# Tuning a nanobody against a MafI family immunity protein

The target is a MafI family immunity protein from Bacteroidota, or possibly one domain of it: MINEILTLDDVKQFAKELISEGLSFHPDDDFHDYVNLETKEPTYSEEEAGLRNKLMDKCFEICEQEDVDIYTLMMEEFLLETGLNKIIPLPSNE

The starting binder is a 120-residue nanobody (VHH): QVQLVESGGGLVQAGGSLRLSCAASGSIGNIISMGWYRQAPGKQRELVAAIILGYYERYGDFVKGRFTISRGNAKNTVYLQMNSLSVEDTAVYYCAATELVKAFQIKTYWGQGTQVTVSS

Structure prediction before any mutation:
Amino acid sequence: MINEILTLDDVKQFAKELISEGLSFHPDDDFHDYVNLETKEPTYSEEEAGLRNKLMDKCFEICEQEDVDIYTLMMEEFLLETGLNKIIPLPSNE
Amino acid sequence: QVQLVESGGGLVQAGGSLRLSCAASGSIGNIISMGWYRQAPGKQRELVAAIILGYYERYGDFVKGRFTISRGNAKNTVYLQMNSLSVEDTAVYYCAATELVKAFQIKTYWGQGTQVTVSS
Repeated sequence: MINEILTLDDVKQFAKELISEGLSFHPDDDFHDYVNLETKEPTYSEEEAGLRNKLMDKCFEICEQEDVDIYTLMMEEFLLETGLNKIIPLPSNE
Repeated sequence: QVQLVESGGGLVQAGGSLRLSCAASGSIGNIISMGWYRQAPGKQRELVAAIILGYYERYGDFVKGRFTISRGNAKNTVYLQMNSLSVEDTAVYYCAATELVKAFQIKTYWGQGTQVTVSS
């Protein structure tokens, strides 16, 4: 897991790592609330959820500094990394 | 596995409205997107509207605010409200649902399509 968020590239890397964990996340969510669909247990330990909440908070800060909509950025990274962009085109870039 | 049932298509006069419905059933895993696509004769299938990760809405450029995608009370149901229809909207409309099978791997399911015909 990336341990610092300093740039927009770090924001994208954090999203990529969440996707690699099988997570379909919302930037507003509390990571303590995610549940594994198969086991019905929390996806993350207290420490793991706390770390991810803190990293997401830094993602909000960086996106604000860069005048970037975090919701759009995170969704577009999700489309690219999963290949869903092939049937849901990114805006302006097709 | 996953079956998509579309309804609400038909014949409508230009300027009119239609509401399409799509429900997913069967062995449903982690559905990360549901949406609508259309294909007119001799044209490529194109995105009409999609909901991504349950919250992000994306529309095709031709929609221009005329159509609205929404979620039903059931998790795996979506609607497409189509207003101000014109003859250029005549097409077969397909529902699609995308499952995240595992990290970085998706599978997309398609409905059989419902015909929308707009007469002038």

All structures and binding effects described here are computed, not measured. Residues are numbered sequentially along each chain, without an antibody numbering scheme.

The site on the target is largely hydrophobic. Helical residues M75, F78, L79, L84 and I87 are joined by a loop running from G22 to P27 and another from I88 to S92. The nanobody meets this surface with all three binding loops (CDR1, CDR2 and CDR3) and part of its framework. Each variant is made from, and compared with, the best design so far: the current lead.

## 1. Y56S

In the binder's CDR2, Y56 rests against target Y71, T72 and M75 and hydrogen-bonds to T72. Serine here is predicted to impair binding. S56 reaches only M75, and although binder L100 picks up target G22, that probably cannot make up for the lost ring.

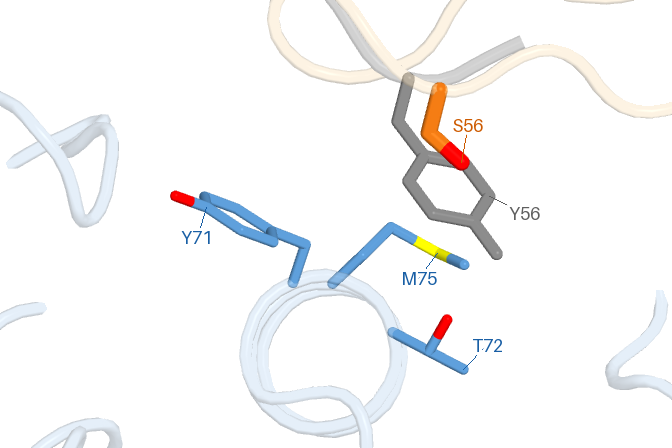
Y56S beside target Y71, T72 and M75, with the old side chain in gray, the new one in orange and target residues in blue. Here and below, any dashes link polar atoms that lie close in one sampled model; the description keeps to bonds found in a majority of the models.

## 2. F104M

Methionine replaces CDR3's F104, which lies against target I19, S20 and E81. Predicted binding is about the same, so the lead stands. M104 keeps those partners, suggesting that they do not require an aromatic ring. Elsewhere, binder W110 gains target I87, while binder Y56 loses its hydrogen bond.

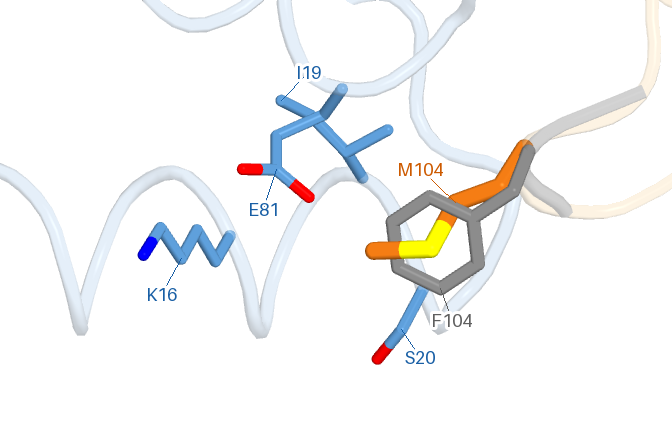
F104M with target K16, I19, S20 and E81.

## 3. N30G + Y55K

N30 in CDR1 only grazes target G22, S24 and L37, while Y55 in CDR2 leans on target H26. Changed together, they come out far behind in the prediction. No reliable binding arrangement emerges, and this variant alone cannot tell us which substitution is responsible.

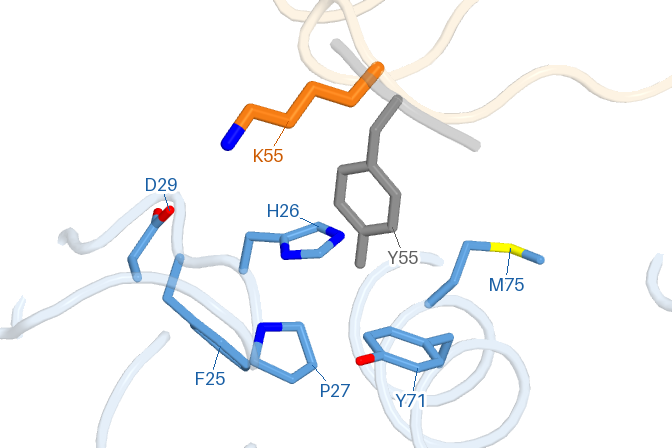
Y55K among target F25, H26, P27, D29, Y71 and M75.

## 4. S33P

CDR1's S33, just within reach of target L84 and I88, becomes proline. The substitution is computed to be unfavorable. P33 makes no consistent contact, and binder I32 and A103 lose target F78 and S20, respectively, despite gains elsewhere. Proline's constrained backbone may shift how the loop sits.

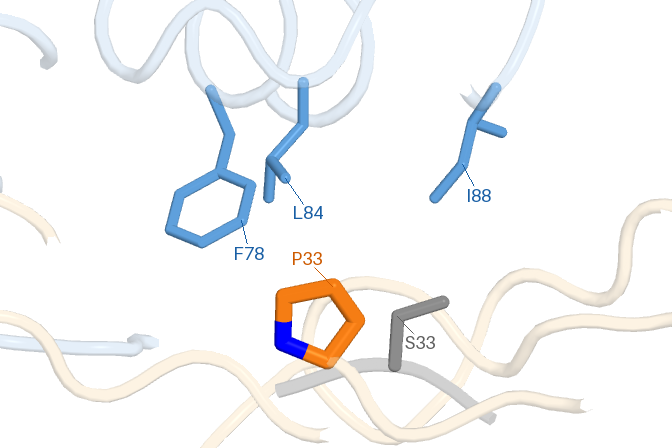
S33P near target F78, L84 and I88.

## 5. Y56F

This substitution removes only the hydroxyl from binder Y56, the neighbor of target Y71, T72 and M75. The variant comes out level in the prediction and is not kept. F56 touches only M75, and binder Y55 gains a hydrogen bond to the backbone of target F25. Since serine also kept M75 yet fared worse, the ring's bulk seems to matter more than the bond to T72.

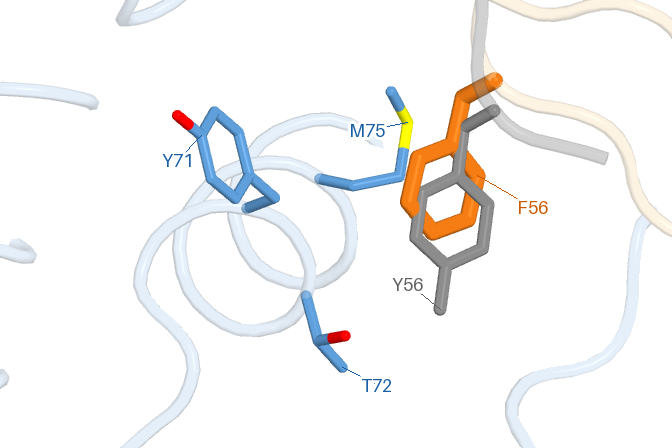
Y56F with target Y71, T72 and M75.

## 6. F104Y

Here a hydroxyl is added to binder F104, which contacts target I19, S20 and E81. Affinity is expected to stay about where it was. Y104 retains these contacts and hydrogen-bonds to the backbone of target K16. Such a bond may merely replace one to water, leaving little net gain.

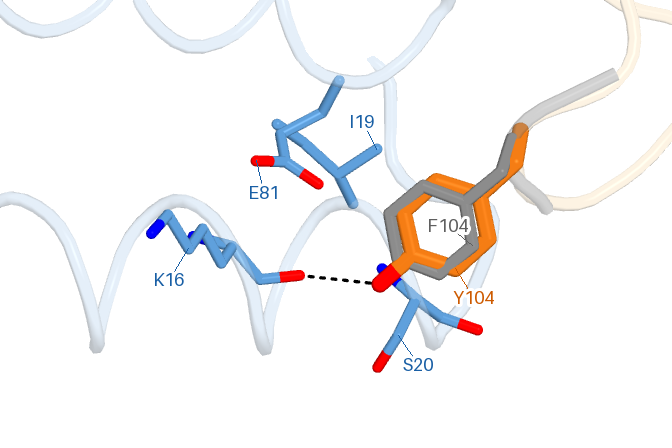
F104Y alongside target K16, I19, S20 and E81.

## 7. T108R

T108, late in CDR3, sits against target I87. Arginine in its place is predicted to impair binding severely, and the nanobody can no longer be placed with confidence. A long, charged side chain is plausibly a poor match for this hydrophobic neighbor.

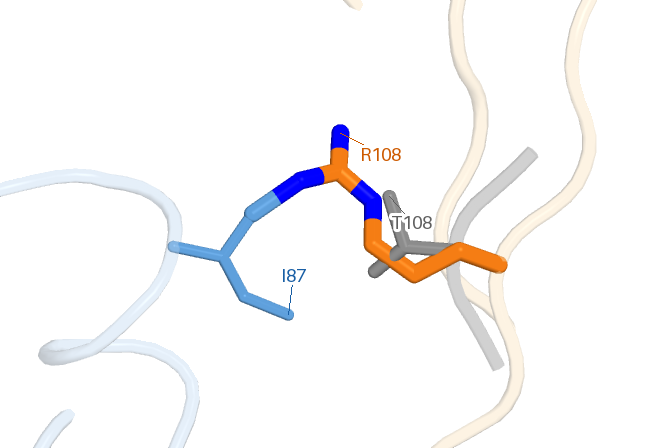
T108R next to target I87.

## 8. N30W

Binder N30, which brushes target G22, S24 and L37, is exchanged for tryptophan. The change is computed to be strongly unfavorable. There is no trustworthy complex to inspect, but one possibility is that this lightly engaged position lacks room for so large a ring.

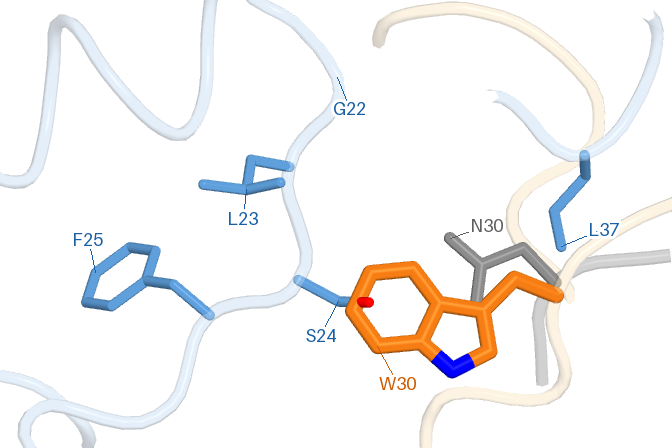
N30W, laid onto the earlier design's pose, with target G22, L23, S24, F25 and L37.

## 9. T98Y

Near the base of CDR3, T98 contacts target L84. With tyrosine there, the design comes out behind in the prediction. Its position on the target is uncertain, so crowding by the larger side chain is only a likely explanation.

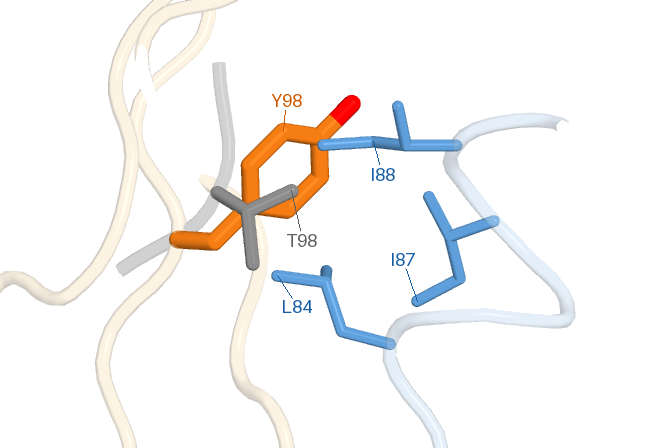
T98Y near target L84, I87 and I88.

## 10. T98R

The same binder threonine, next to target L84, now becomes arginine. This is expected to reduce affinity sharply, again with no dependable model of the complex. Both results suggest that position 98 suits a compact residue, and that charge beside the hydrophobic patch may carry an extra cost.

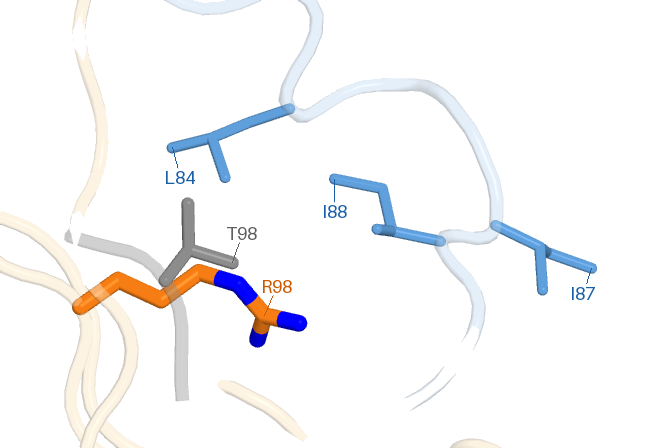
T98R with target L84, I87 and I88.

## 11. I52V + F104N

The current lead is still the starting design, in which CDR2's I52 contacts target M75, L79 and I88, and CDR3's F104 contacts target I19, S20 and E81. Together, the substitutions are predicted to improve binding, and both are carried forward.

V52 keeps M75 and L79, gives up I88 and gains target F78 and L84, while N104 only skims target E81 and T82. Binder S33 now meets L84, and binder L53 and Y55 meet M75, although Y56 lets go of target T72. The smaller side chains may let the nanobody settle more snugly on the helical patch, but neither can be credited alone.

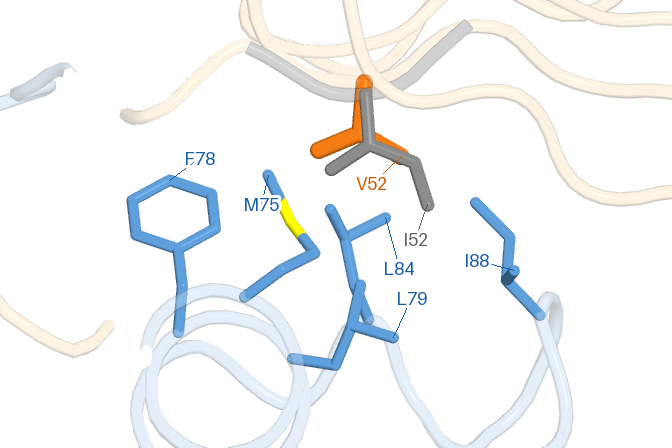
I52V among target M75, F78, L79, L84 and I88.

## 12. K102R

K102 in CDR3 has no lasting contact with the target. Swapping it for arginine leaves predicted binding essentially unchanged, and lysine stays. R102 finds no regular partner either, as might be expected of a charge-preserving change outside the contact surface.

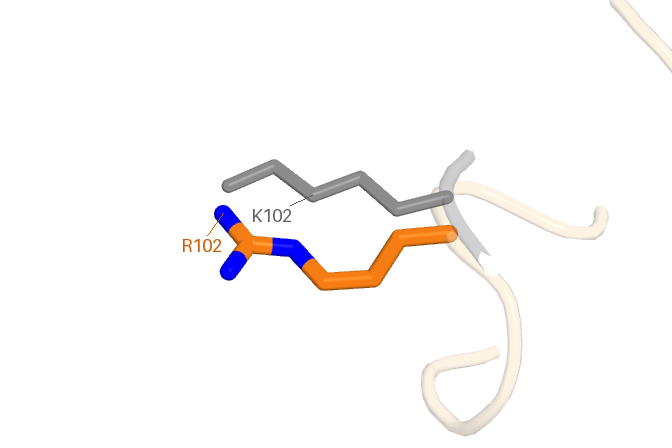
K102R, with no target residue close enough to be drawn.

## 13. S33L

In the current lead, binder S33 rests on target L84. Leucine here is expected to reduce affinity. L33 reaches target I88 as well as L84, and binder N30 gains a hydrogen bond to target S24, but binder L47 and A50 both lose I88. The larger residue appears to win its contact at its neighbors' expense.

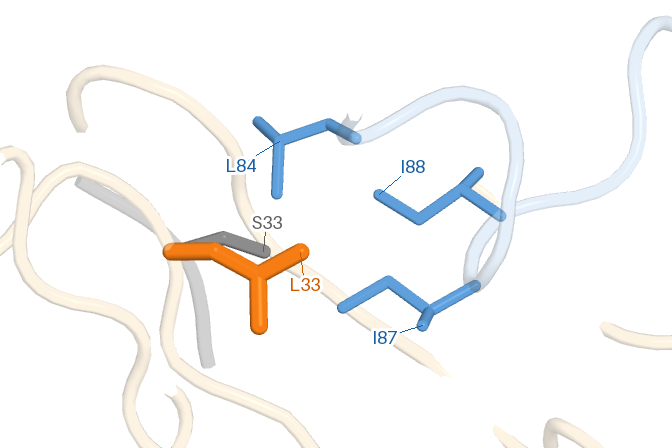
S33L beside target L84, I87 and I88.

## 14. Y55A

Alanine strips the ring from binder Y55, which now spans target H26 and M75. In the prediction, this variant falls far behind. A55 scarcely reaches H26 and binder S33 loses target L84, though binder N30 again bonds to target S24. The ring probably supplies important packing between the target's loop and helix.

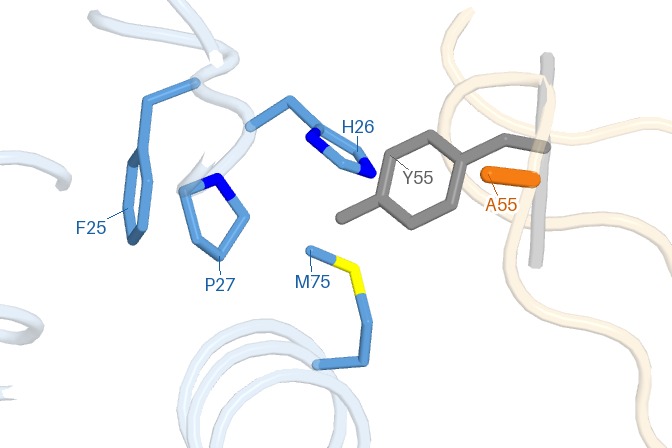
Y55A with target F25, H26, P27 and M75.

## 15. L100W

CDR3's L100, whose only partner is target T82, becomes tryptophan. The substitution is computed to be favorable and joins the current lead. W100 keeps T82 and extends to target I19, G22, L23, S24 and F78, while binder A103 loses target S20. The broad indole ring likely fills space between loop and helices that leucine left open.

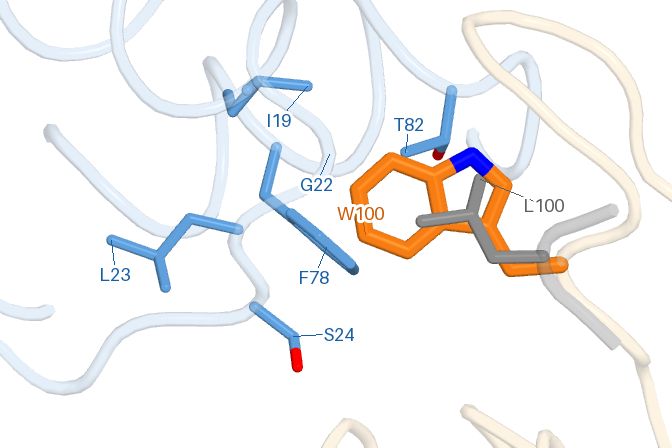
L100W among target I19, G22, L23, S24, F78 and T82.

## 16. I106L

I106 in CDR3, which touches target L84, is replaced by its isomer leucine. The computed effect is neutral, so isoleucine remains. L106 contacts target T82 and G83 as well as L84, but either shape apparently provides adequate hydrophobic cover.

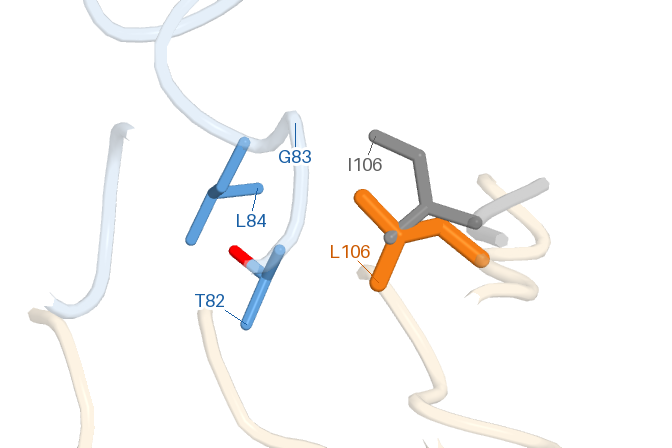
I106L against target T82, G83 and L84.

## 17. Y55K

Lysine replaces binder Y55, the partner of target H26 and M75, this time as a lone substitution. It is predicted to impair binding greatly. K55 holds H26 but not M75, and binder R58 loses a contact with target L90. A flexible chain seems a poor stand-in for a flat ring. This could account for variant 3, though the lead was different and the effect of N30G remains unknown.

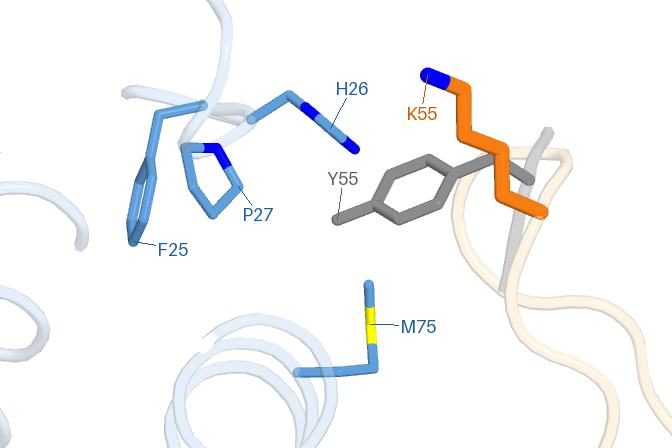
Y55K near target F25, H26, P27 and M75.

## 18. Y55R

Arginine now takes the place of binder Y55 against target H26 and M75. The design comes out behind in the prediction. R55 lies against H26, hydrogen-bonds to it and forms a salt bridge with target D29, and binder N30 and Y56 gain contacts too. However, both R55 and binder L53 are off M75, and binder R58 loses target L90. The polar bonds may soften the loss relative to lysine without replacing the hydrophobic packing.

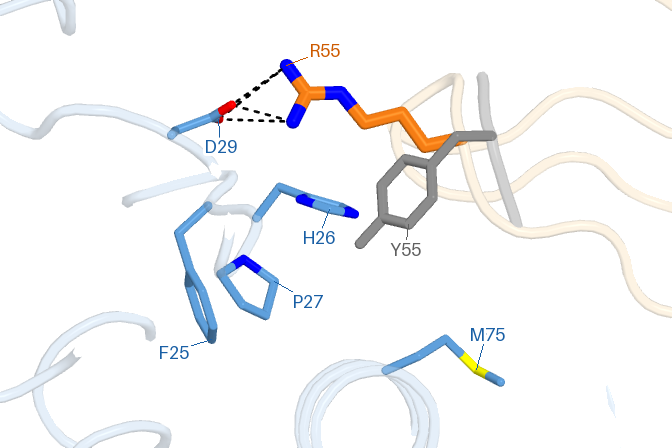
Y55R with target F25, H26, P27, D29 and M75.

## 19. Y55W

Binder Y55, still touching target H26 and M75, is changed to tryptophan. This is expected to enhance affinity, and the variant becomes the current lead. W55 keeps both partners, adds target P27 and Y71, and hydrogen-bonds to the backbone of target F25. Binder N30 also bonds to target S24, but it did so in losing variants too. A broad aromatic face that bridges loop and helix is the likelier explanation, consistent with the alanine, lysine and arginine results.

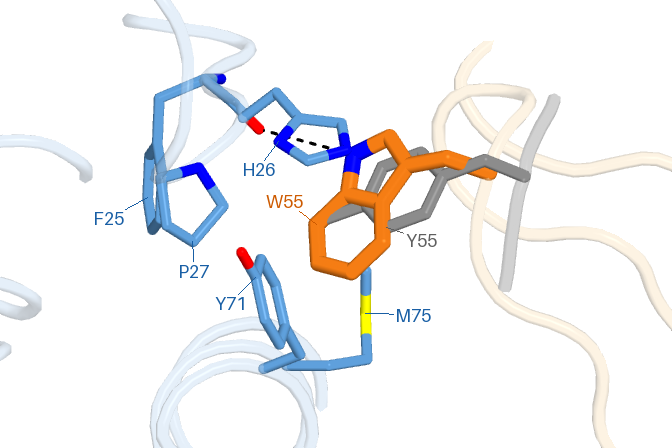
Y55W among target F25, H26, P27, Y71 and M75.

## The resulting design

The best design carries I52V + Y55W + L100W + F104N: QVQLVESGGGLVQAGGSLRLSCAASGSIGNIISMGWYRQAPGKQRELVAAIVLGWYERYGDFVKGRFTISRGNAKNTVYLQMNSLSVEDTAVYYCAATEWVKANQIKTYWGQGTQVTVSS

It comes out far ahead of the starting nanobody in the prediction, and its interface is modelled with confidence.

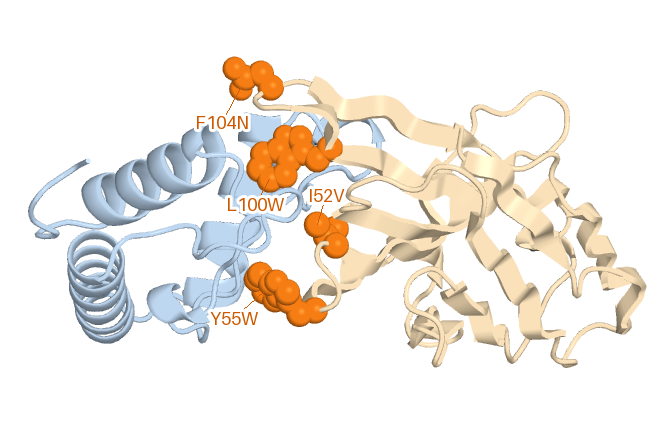
The whole final complex, with the target in pale blue, the binder in pale orange and side chains that differ from the start as orange spheres.

## What this target wants from a binder

The predictions favor large aromatic side chains where the target's G22 to P27 loop meets its helices. Binder W55 links target H26 and P27 with Y71 and M75, and binder W100 links target G22 and L23 with I19, F78 and T82.

Over the helical patch, they favor small or aliphatic residues. Binder V52 covers target M75, F78, L79 and L84, supported by binder I32 and L53, though valine's advantage was seen only together with F104N. Compact S33 and T98 on the binder suit target L84, as does isoleucine or leucine at 106, and a ring at 56 does better than serine beside target M75.

Binder Y37, L47, A50 and R58 hold the target stretch from I87 to P91 through packing and hydrogen bonds to its backbone. They were never varied, so their preferences are untested. Binder positions 102 and 104 appear tolerant of the substitutions tried.

On the binder, the predictions argue against bulk at 30, 33 and 98, proline at 33, arginine at 98 or 108, and trading the ring at 55 for a small or positively charged side chain. An extra hydrogen bond or salt bridge is no guarantee of a gain. What they favor is wider hydrophobic contact that leaves the central packing intact.